Engineer: An arginine on one strand of the target sits among three acidic side chains of a 90-residue minibinder. The target is small ribosomal subunit protein bS16, from the Patescibacteria group.

Target sequence: MTIIRLTRVGRRNQPFFRVVVTEKSRSTKSKVLEIVGSFNPRDRTKSLVLKKERILYWISKGSQVSDTVHNLLISGGVLTGSKRRVTPKTLKKKKGTVVAAPTKSEKQA

Starting binder: SEDRYYLDWLYTFLNRNEYEIQDGEADIDEMLDDFEWLRDELKKMKSEFLKKLLILTEYIISEIKRLKDPEKIYKFLMKAIRFLYPIHNQ

Backbone model:
């Protein structure tokens, strides 16, 4: 399964981001399958560049889209609709571990 | 507008770290570098709205430095996003 997400590639004091398609894996460093855009706050006239047809292709193949990229696609005119709420869902209060927070579990092991 | 441009950048900087934190790849120095760049840009602005964003951005920087723990920082950033979401979605 692939995902379209934002990665920082800028140097210190030079924020710069790429919109990339990666395999959704447990690897902390997923291989980039394709670069489909950029996001550069230092270029005010062309801060967001999106390869619309490539992005739509990957979406049509079932790629997931991170909430951050989803909102950028709306701002850039690739998608229409409402921006996603990017707030943490309340963690379940059951006496179990929260599945999506493995870091604490690792420290206790 | 200029207000919207910087609001969008603040929101994006808050938002982009979700996967890096989940993967254990969060780089706190990178986060600070991005927010500090934005702080310095906002200091040049005269808008009352952007002065409020400057105050919020300075608070975010201070909290990241205080918390230091990526999980605590993530929870804090999500609160800041919740505060900004209604404004950003306009």
């Amino acid at each position: 399964m692939t995902i379209i997400r934002l990665t920082r590639v800028g140097r210190r004091n030079q924020p710069f981001f790429r919109v990339v398609v990666t395999e959704k894996s447990r690897s902390t460093k997923s291989k980039v399958l394709e670069i489909v855009g950029s996001f550069n706050p230092r270029d005010r006239t062309k801060s967001l560049v999106l390869k619309k047809e490539r992005i739509l292709y990957w979406i049509s193949k079932g790629s997931q889209v991170s909430d951050t990229v989803h909102n950028l696609l709306i701002s850039g005119g690739v998608l229409t609709g409402s921006k996603r709420r990017v707030t943490p869902k309340t963690l379940k209060k059951k006496k179990g571990t929260v599945v999506a927070a493995p870091t604490k579990s690792e420290k206790q092991a | 507008s200029e207000d919207r441009y910087y609001l969008d950048w603040l929101y994006t900087f808050l938002n982009r770290n979700e996967y890096e934190i989940q993967d254990g790849e969060a780089d706190i120095d990178e986060m600070l570098d991005d927010f500090e760049w934005l702080r310095d840009e906002l200091k040049k602005m005269k808008s009352e709205f952007l002065k409020k964003l400057l105050i919020l951005t300075e608070y975010i920087i201070s909290e990241i430095k205080r918390l230091k723990d990526p999980e605590k920082i993530y929870k804090f950033l999500m609160k800041a996003i919740r505060f900004l979401y209604p404004i950003h979605n306009q």

Analyst: That is target Arg8. Every structure and binding outcome here is computed rather than measured.

Engineer: In the first trial, does the binder swap Asp33Thr match, exceed or fall short of the start?

Analyst: Its predicted binding falls short. On helix 2, Asp33 forms a salt bridge with target Arg8 and a hydrogen bond to the target's Asn13 backbone. Threonine lacks the charge, which may matter, but the variant has no reliable pose.

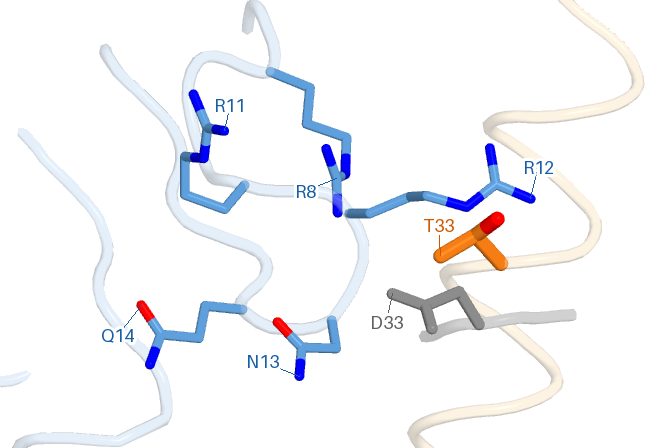
Asp33Thr, with the old side chain gray, the new one orange, and target residues including Arg8 and Asn13 blue. Throughout, dashed lines are the polar contacts of just the one model drawn; the discussion ignores those that don't recur across predictions.

Engineer: Is Phe13Trp worth pursuing?

Analyst: No, it is predicted to bind worse. Phe13, on helix 1, rests against target Pro15 and Phe17. Tryptophan may be too bulky there, though its placement is uncertain.

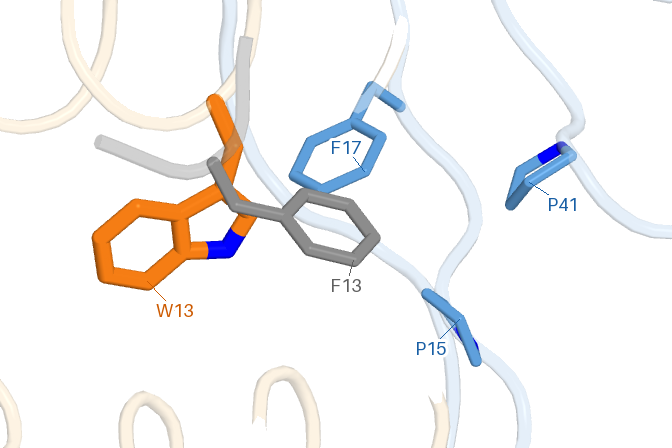
Phe13Trp laid onto the earlier pose, beside target Pro15 and Phe17.

Engineer: With Thr12Ile/Trp37Gln, would binding suffer?

Analyst: No, it is expected to hold steady. Ile12 keeps threonine's contact with target Phe39 and adds target Phe17 and Leu72. Gln37 gives up target Pro41 and Arg42 but hydrogen-bonds to the target's Asn13 backbone. Gains and losses may cancel.

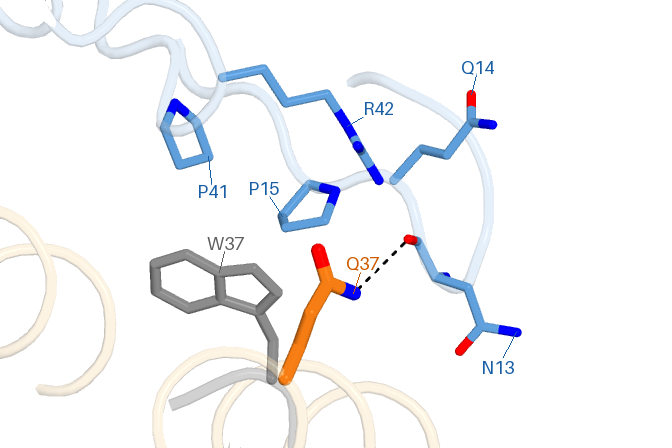
Trp37Gln with target Asn13, Pro15, Pro41 and Arg42.

Engineer: Does Tyr5Trp leave binding unchanged?

Analyst: Yes, essentially, as modelled. Tyrosine's hydrogen bond to the target's Pro41 backbone gives way to broader packing on target Pro41, Arg44 and Ser47, apparently an even trade.

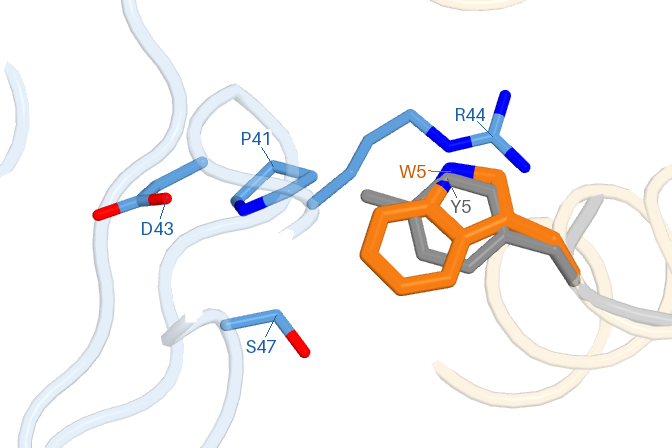
Tyr5Trp near target Pro41 and Arg44, with the old binder laid onto the new pose.

Engineer: How does Met78Leu/Tyr85Ile compare with the start?

Analyst: It retains the predicted binding. On helix 4, Leu78 stays against target Pro88, while Ile85 loses most of tyrosine's packing on target Arg84 and Arg85. Binder Asp33 also switches its salt bridge from target Arg8 to Arg12, so that pairing seems adaptable.

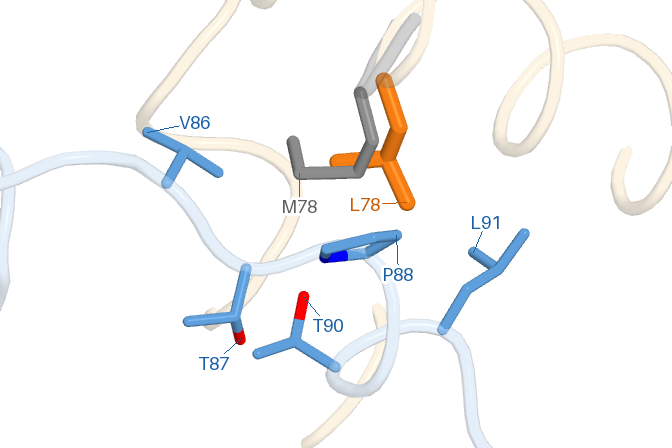
Met78Leu with target Val86, Thr87 and Pro88.

Engineer: Is Phe13His worth taking further?

Analyst: No, computed binding is worse, and no dependable pose emerges. With both a larger ring and a smaller, polar one losing, target Pro15 and Phe17 seem to prefer phenylalanine.

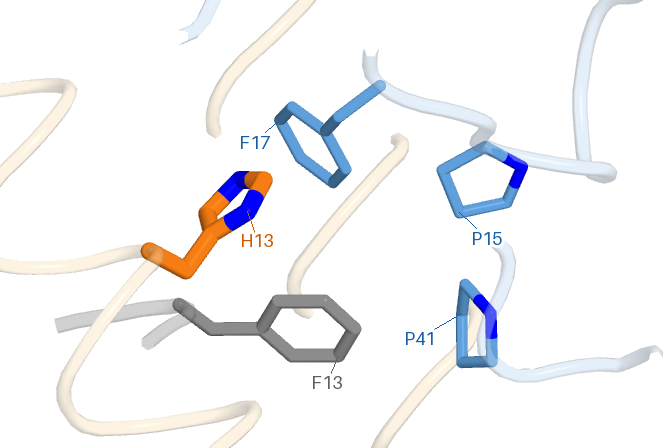
Phe13His with target Pro15, Phe17 and Pro41.

Engineer: Would Asp34Leu hurt binding?

Analyst: Yes, it is predicted to. Asp34 forms a salt bridge with target Arg8, which leucine cannot do. That is a plausible cause, although the new contacts are unresolved.

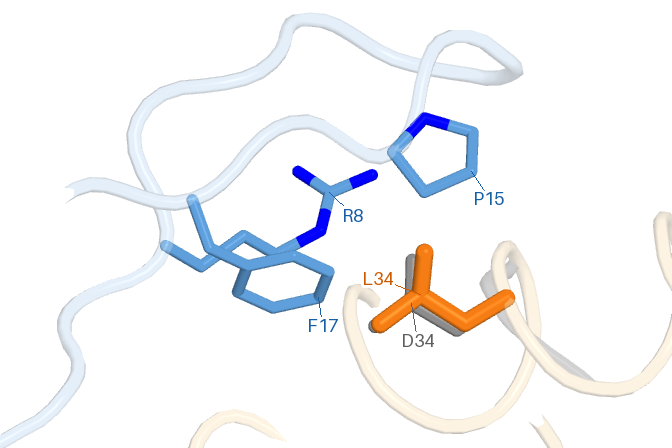
Asp34Leu laid onto the earlier pose, near target Arg8.

Engineer: Does Tyr19Glu/Arg82Asp leave binding where it is?

Analyst: No, predicted binding rises sharply, and this becomes the running best. Position 19 trades packing on target Ile3, Arg5 and Ser66 for hydrogen bonds to target Asp67 and Thr68, despite the nearby negative charge. Asp82 turns a like-charge encounter with target Arg85 into a salt bridge. Either swap, or both, could be responsible.

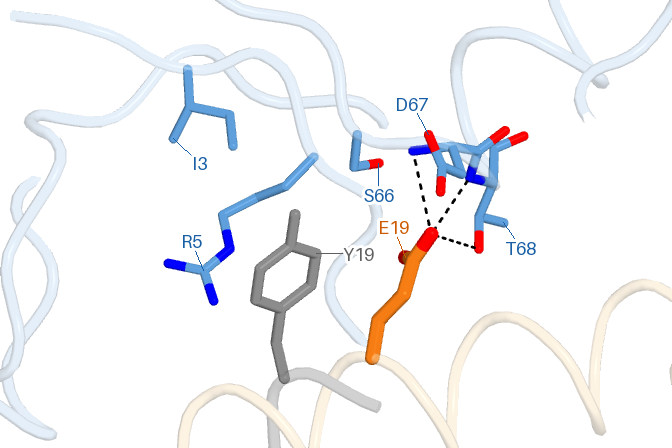
Tyr19Glu with target Arg5, Ser66, Asp67 and Thr68.

Engineer: Does Trp9Val match, exceed or trail that running best?

Analyst: It far exceeds it in predicted binding and is carried forward. Tryptophan touches target Phe39 and Pro41; valine keeps only the proline, and binder Asp8 gains a salt bridge with target Lys83. Perhaps less bulk lets helix 1 settle better.

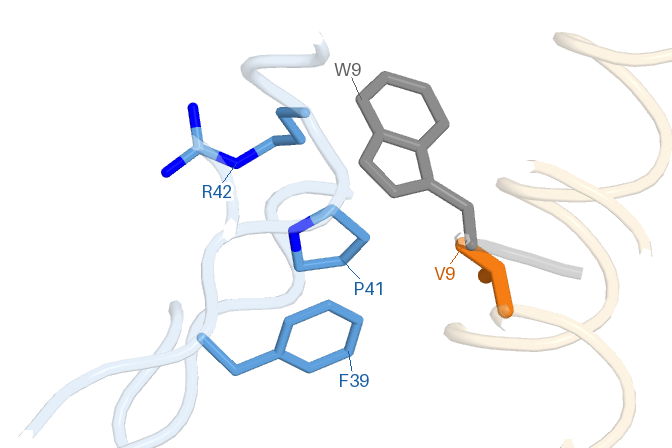
Trp9Val with target Phe39 and Pro41.

Engineer: Is Asp34Phe worth pursuing?

Analyst: No, modelled binding is weaker. The salt bridge with target Arg8 disappears, the ring only grazes target Pro15, and the pose shifts. Again the charge seems important.

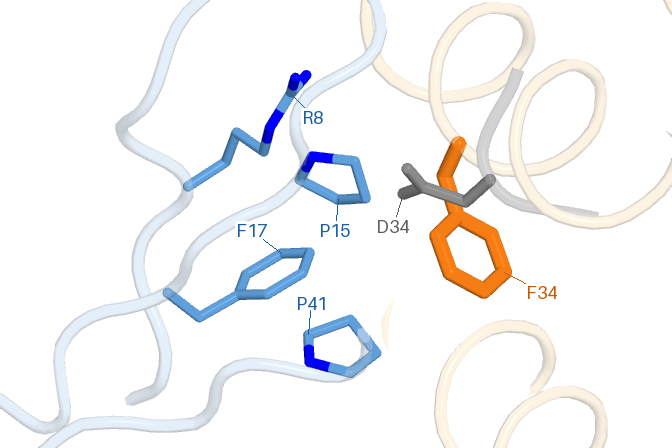
Asp34Phe with target Arg8, Pro15 and Phe17.

Engineer: Would binding suffer with Glu18Val?

Analyst: No, it is predicted to improve, so the swap stays. Glu18 has no consistent partner, whereas valine packs against target Val86, and binder Ile21 now reaches target Leu91. A nonpolar side chain probably suits this stretch of target loop.

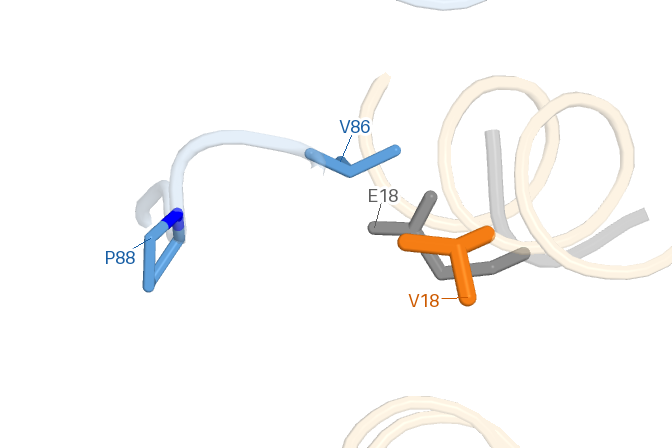
Glu18Val with target Val86 and Pro88.

Engineer: Is binding unchanged by Glu2Asn?

Analyst: Yes, the prediction is about the same. A hydrogen bond replaces the salt bridge with target Arg44, suggesting that this charge is dispensable.

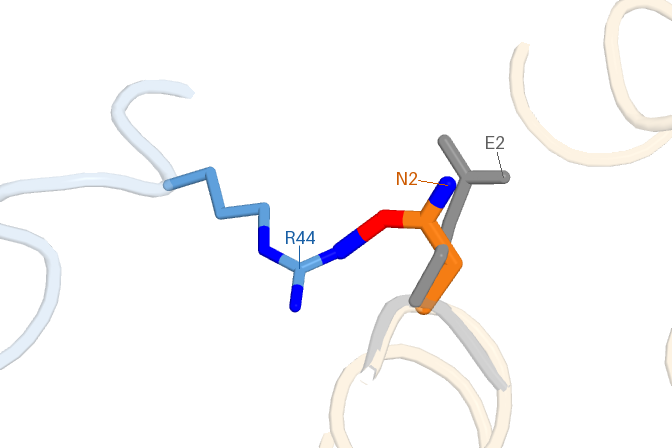
Glu2Asn with target Arg44.

Engineer: Where does Asp34Tyr/Asp82Phe stand against the running best?

Analyst: Its computed binding falls short. Tyr34 lies against target Arg8 and Phe17, and Phe82 against target Arg85, but both salt bridges are gone. Packing seems a poor substitute, though this trial cannot divide the blame.

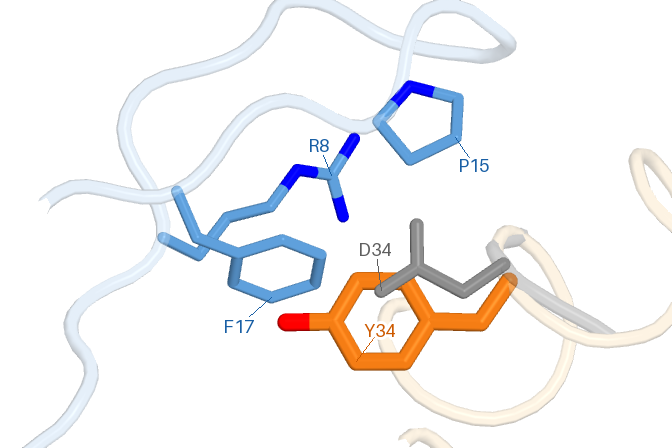
Asp34Tyr with target Arg8 and Phe17.

Engineer: Is Tyr5Phe/His88Val worth keeping?

Analyst: Yes, it is predicted to bind better and becomes the running best. Phe5 packs against target Pro41 instead of hydrogen-bonding to it, while Val88 largely withdraws from target Lys83. Binder Tyr11, Asn15 and Ile81 gain contacts along target Arg84 to Val86, which may help. Neither swap can be credited alone.

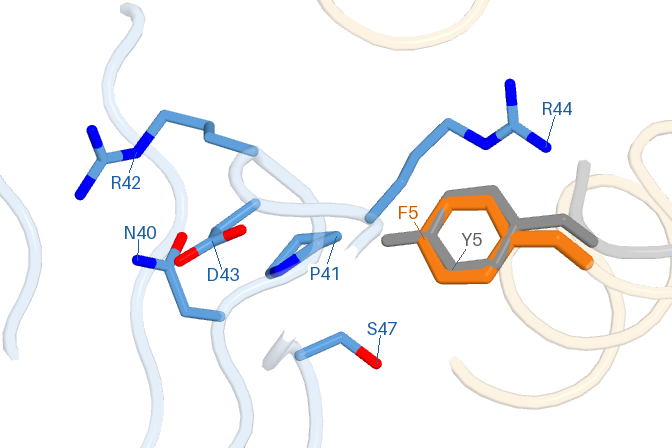
Tyr5Phe with target Pro41, Arg44 and Ser47.

Engineer: Would Arg16Tyr cost any binding?

Analyst: No, it is expected to hold steady. Tyrosine keeps arginine's contacts with target Leu6 and Phe17 and adds a hydrogen bond to the target's Arg8 backbone. The new contacts bring no clear benefit, so arginine stays.

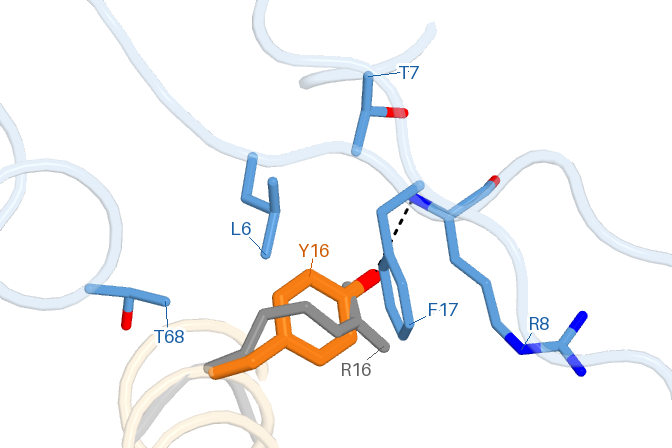
Arg16Tyr with target Leu6, Arg8 and Phe17.

Engineer: Does Asn89Trp leave binding unchanged?

Analyst: No, predicted binding goes down. Asparagine hydrogen-bonds to the backbone of target Lys83, while tryptophan simply leans on target Ser82. The lost bond may help anchor the end of helix 4.

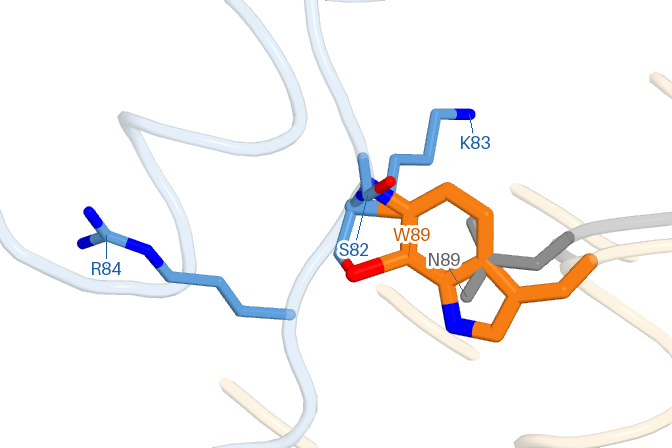
Asn89Trp with target Ser82 and Lys83.

Engineer: Does Glu2Val equal, beat or trail the running best?

Analyst: It roughly equals it in modelled binding. Valine still touches target Arg44 without the salt bridge, another sign that this pairing adds little.

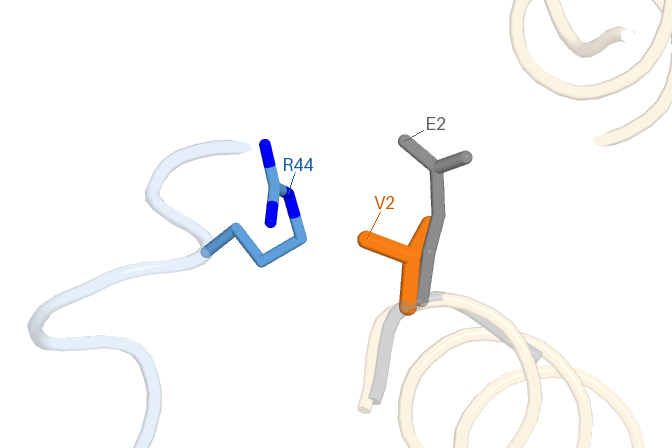
Glu2Val with target Arg44.

Engineer: Is Trp37Phe worth pursuing?

Analyst: Not for binding, which is predicted to stay level. The smaller ring still reaches target Pro15, Pro41 and Arg42, so it apparently does the same job.

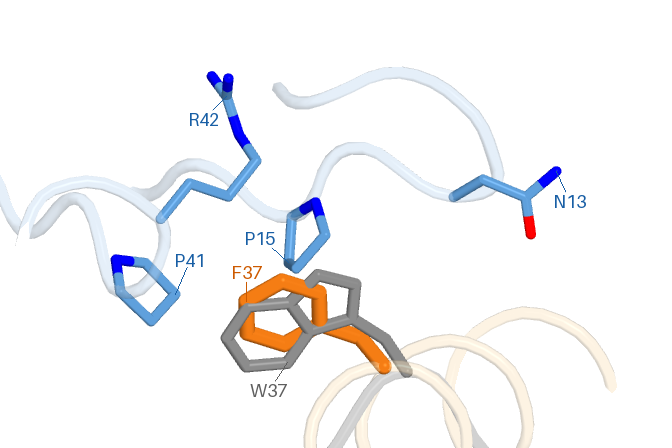
Trp37Phe with target Pro15, Pro41 and Arg42.

Engineer: Would binding suffer with Asp8Trp/Asp34Phe?

Analyst: Yes, the predicted loss is large. Trp8 reaches target Phe39, Leu48, Leu72 and Ser75, and Phe34 meets target Pro15 and Phe17. But the salt bridges to target Lys83 and Arg8 vanish, and binder Thr12 and Phe13 lose packing. Asp34Phe also loses alone in an earlier trial, so Trp8's share is unclear.

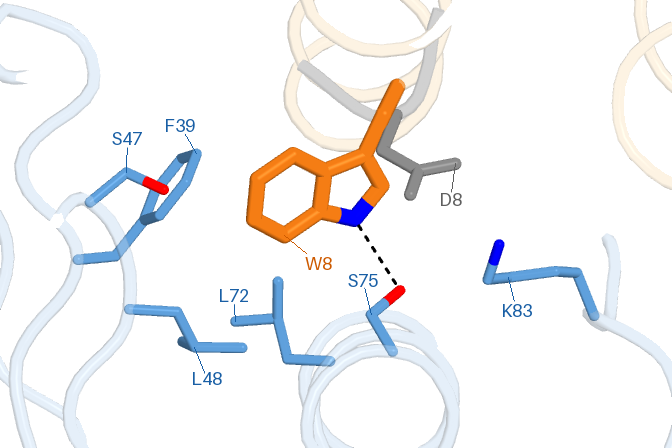
Asp8Trp with target Phe39, Leu72, Ser75 and Lys83.

Engineer: Which design is best overall?

Analyst: The one carrying Tyr5Phe/Trp9Val/Glu18Val/Tyr19Glu/Arg82Asp/His88Val. It is predicted to bind far better than the start, with a confidently modelled interface.

Its sequence: SEDRFYLDVLYTFLNRNVEEIQDGEADIDEMLDDFEWLRDELKKMKSEFLKKLLILTEYIISEIKRLKDPEKIYKFLMKAIDFLYPIVNQ

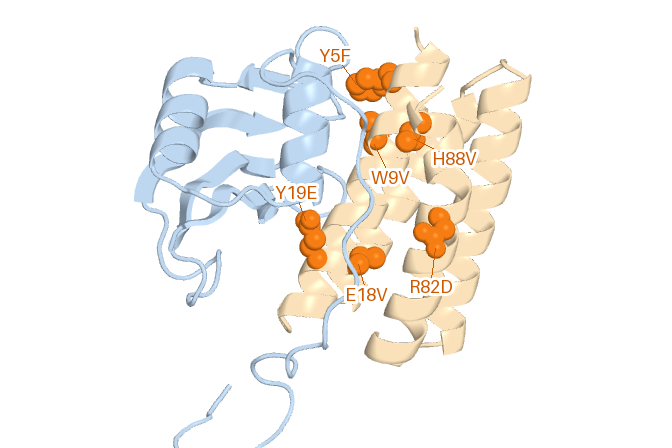
The final complex, with the target pale blue, the binder pale orange and side chains that differ from the start as orange spheres.

Engineer: What does this target want from a binder?

Analyst: The predictions favor acids facing its basic residues: binder Asp33 and Asp34 at target Arg8, and probably Asp82 at target Arg85. Along binder helix 1, they favor phenylalanine at 13 and compact, nonpolar valines at 9 and 18. Binder Asn89 supplies a hydrogen bond to the target's backbone, as does Glu19, although Glu19, Asp82, Phe5 and Val88 are supported only by paired swaps. Binder positions 2, 16 and 37 tolerate the alternatives tried.

The predictions argue against tryptophan at binder positions 9, 13 or 89, histidine at 13, and trading the charge at 34 for a hydrophobic or aromatic side chain, even one that makes new contacts.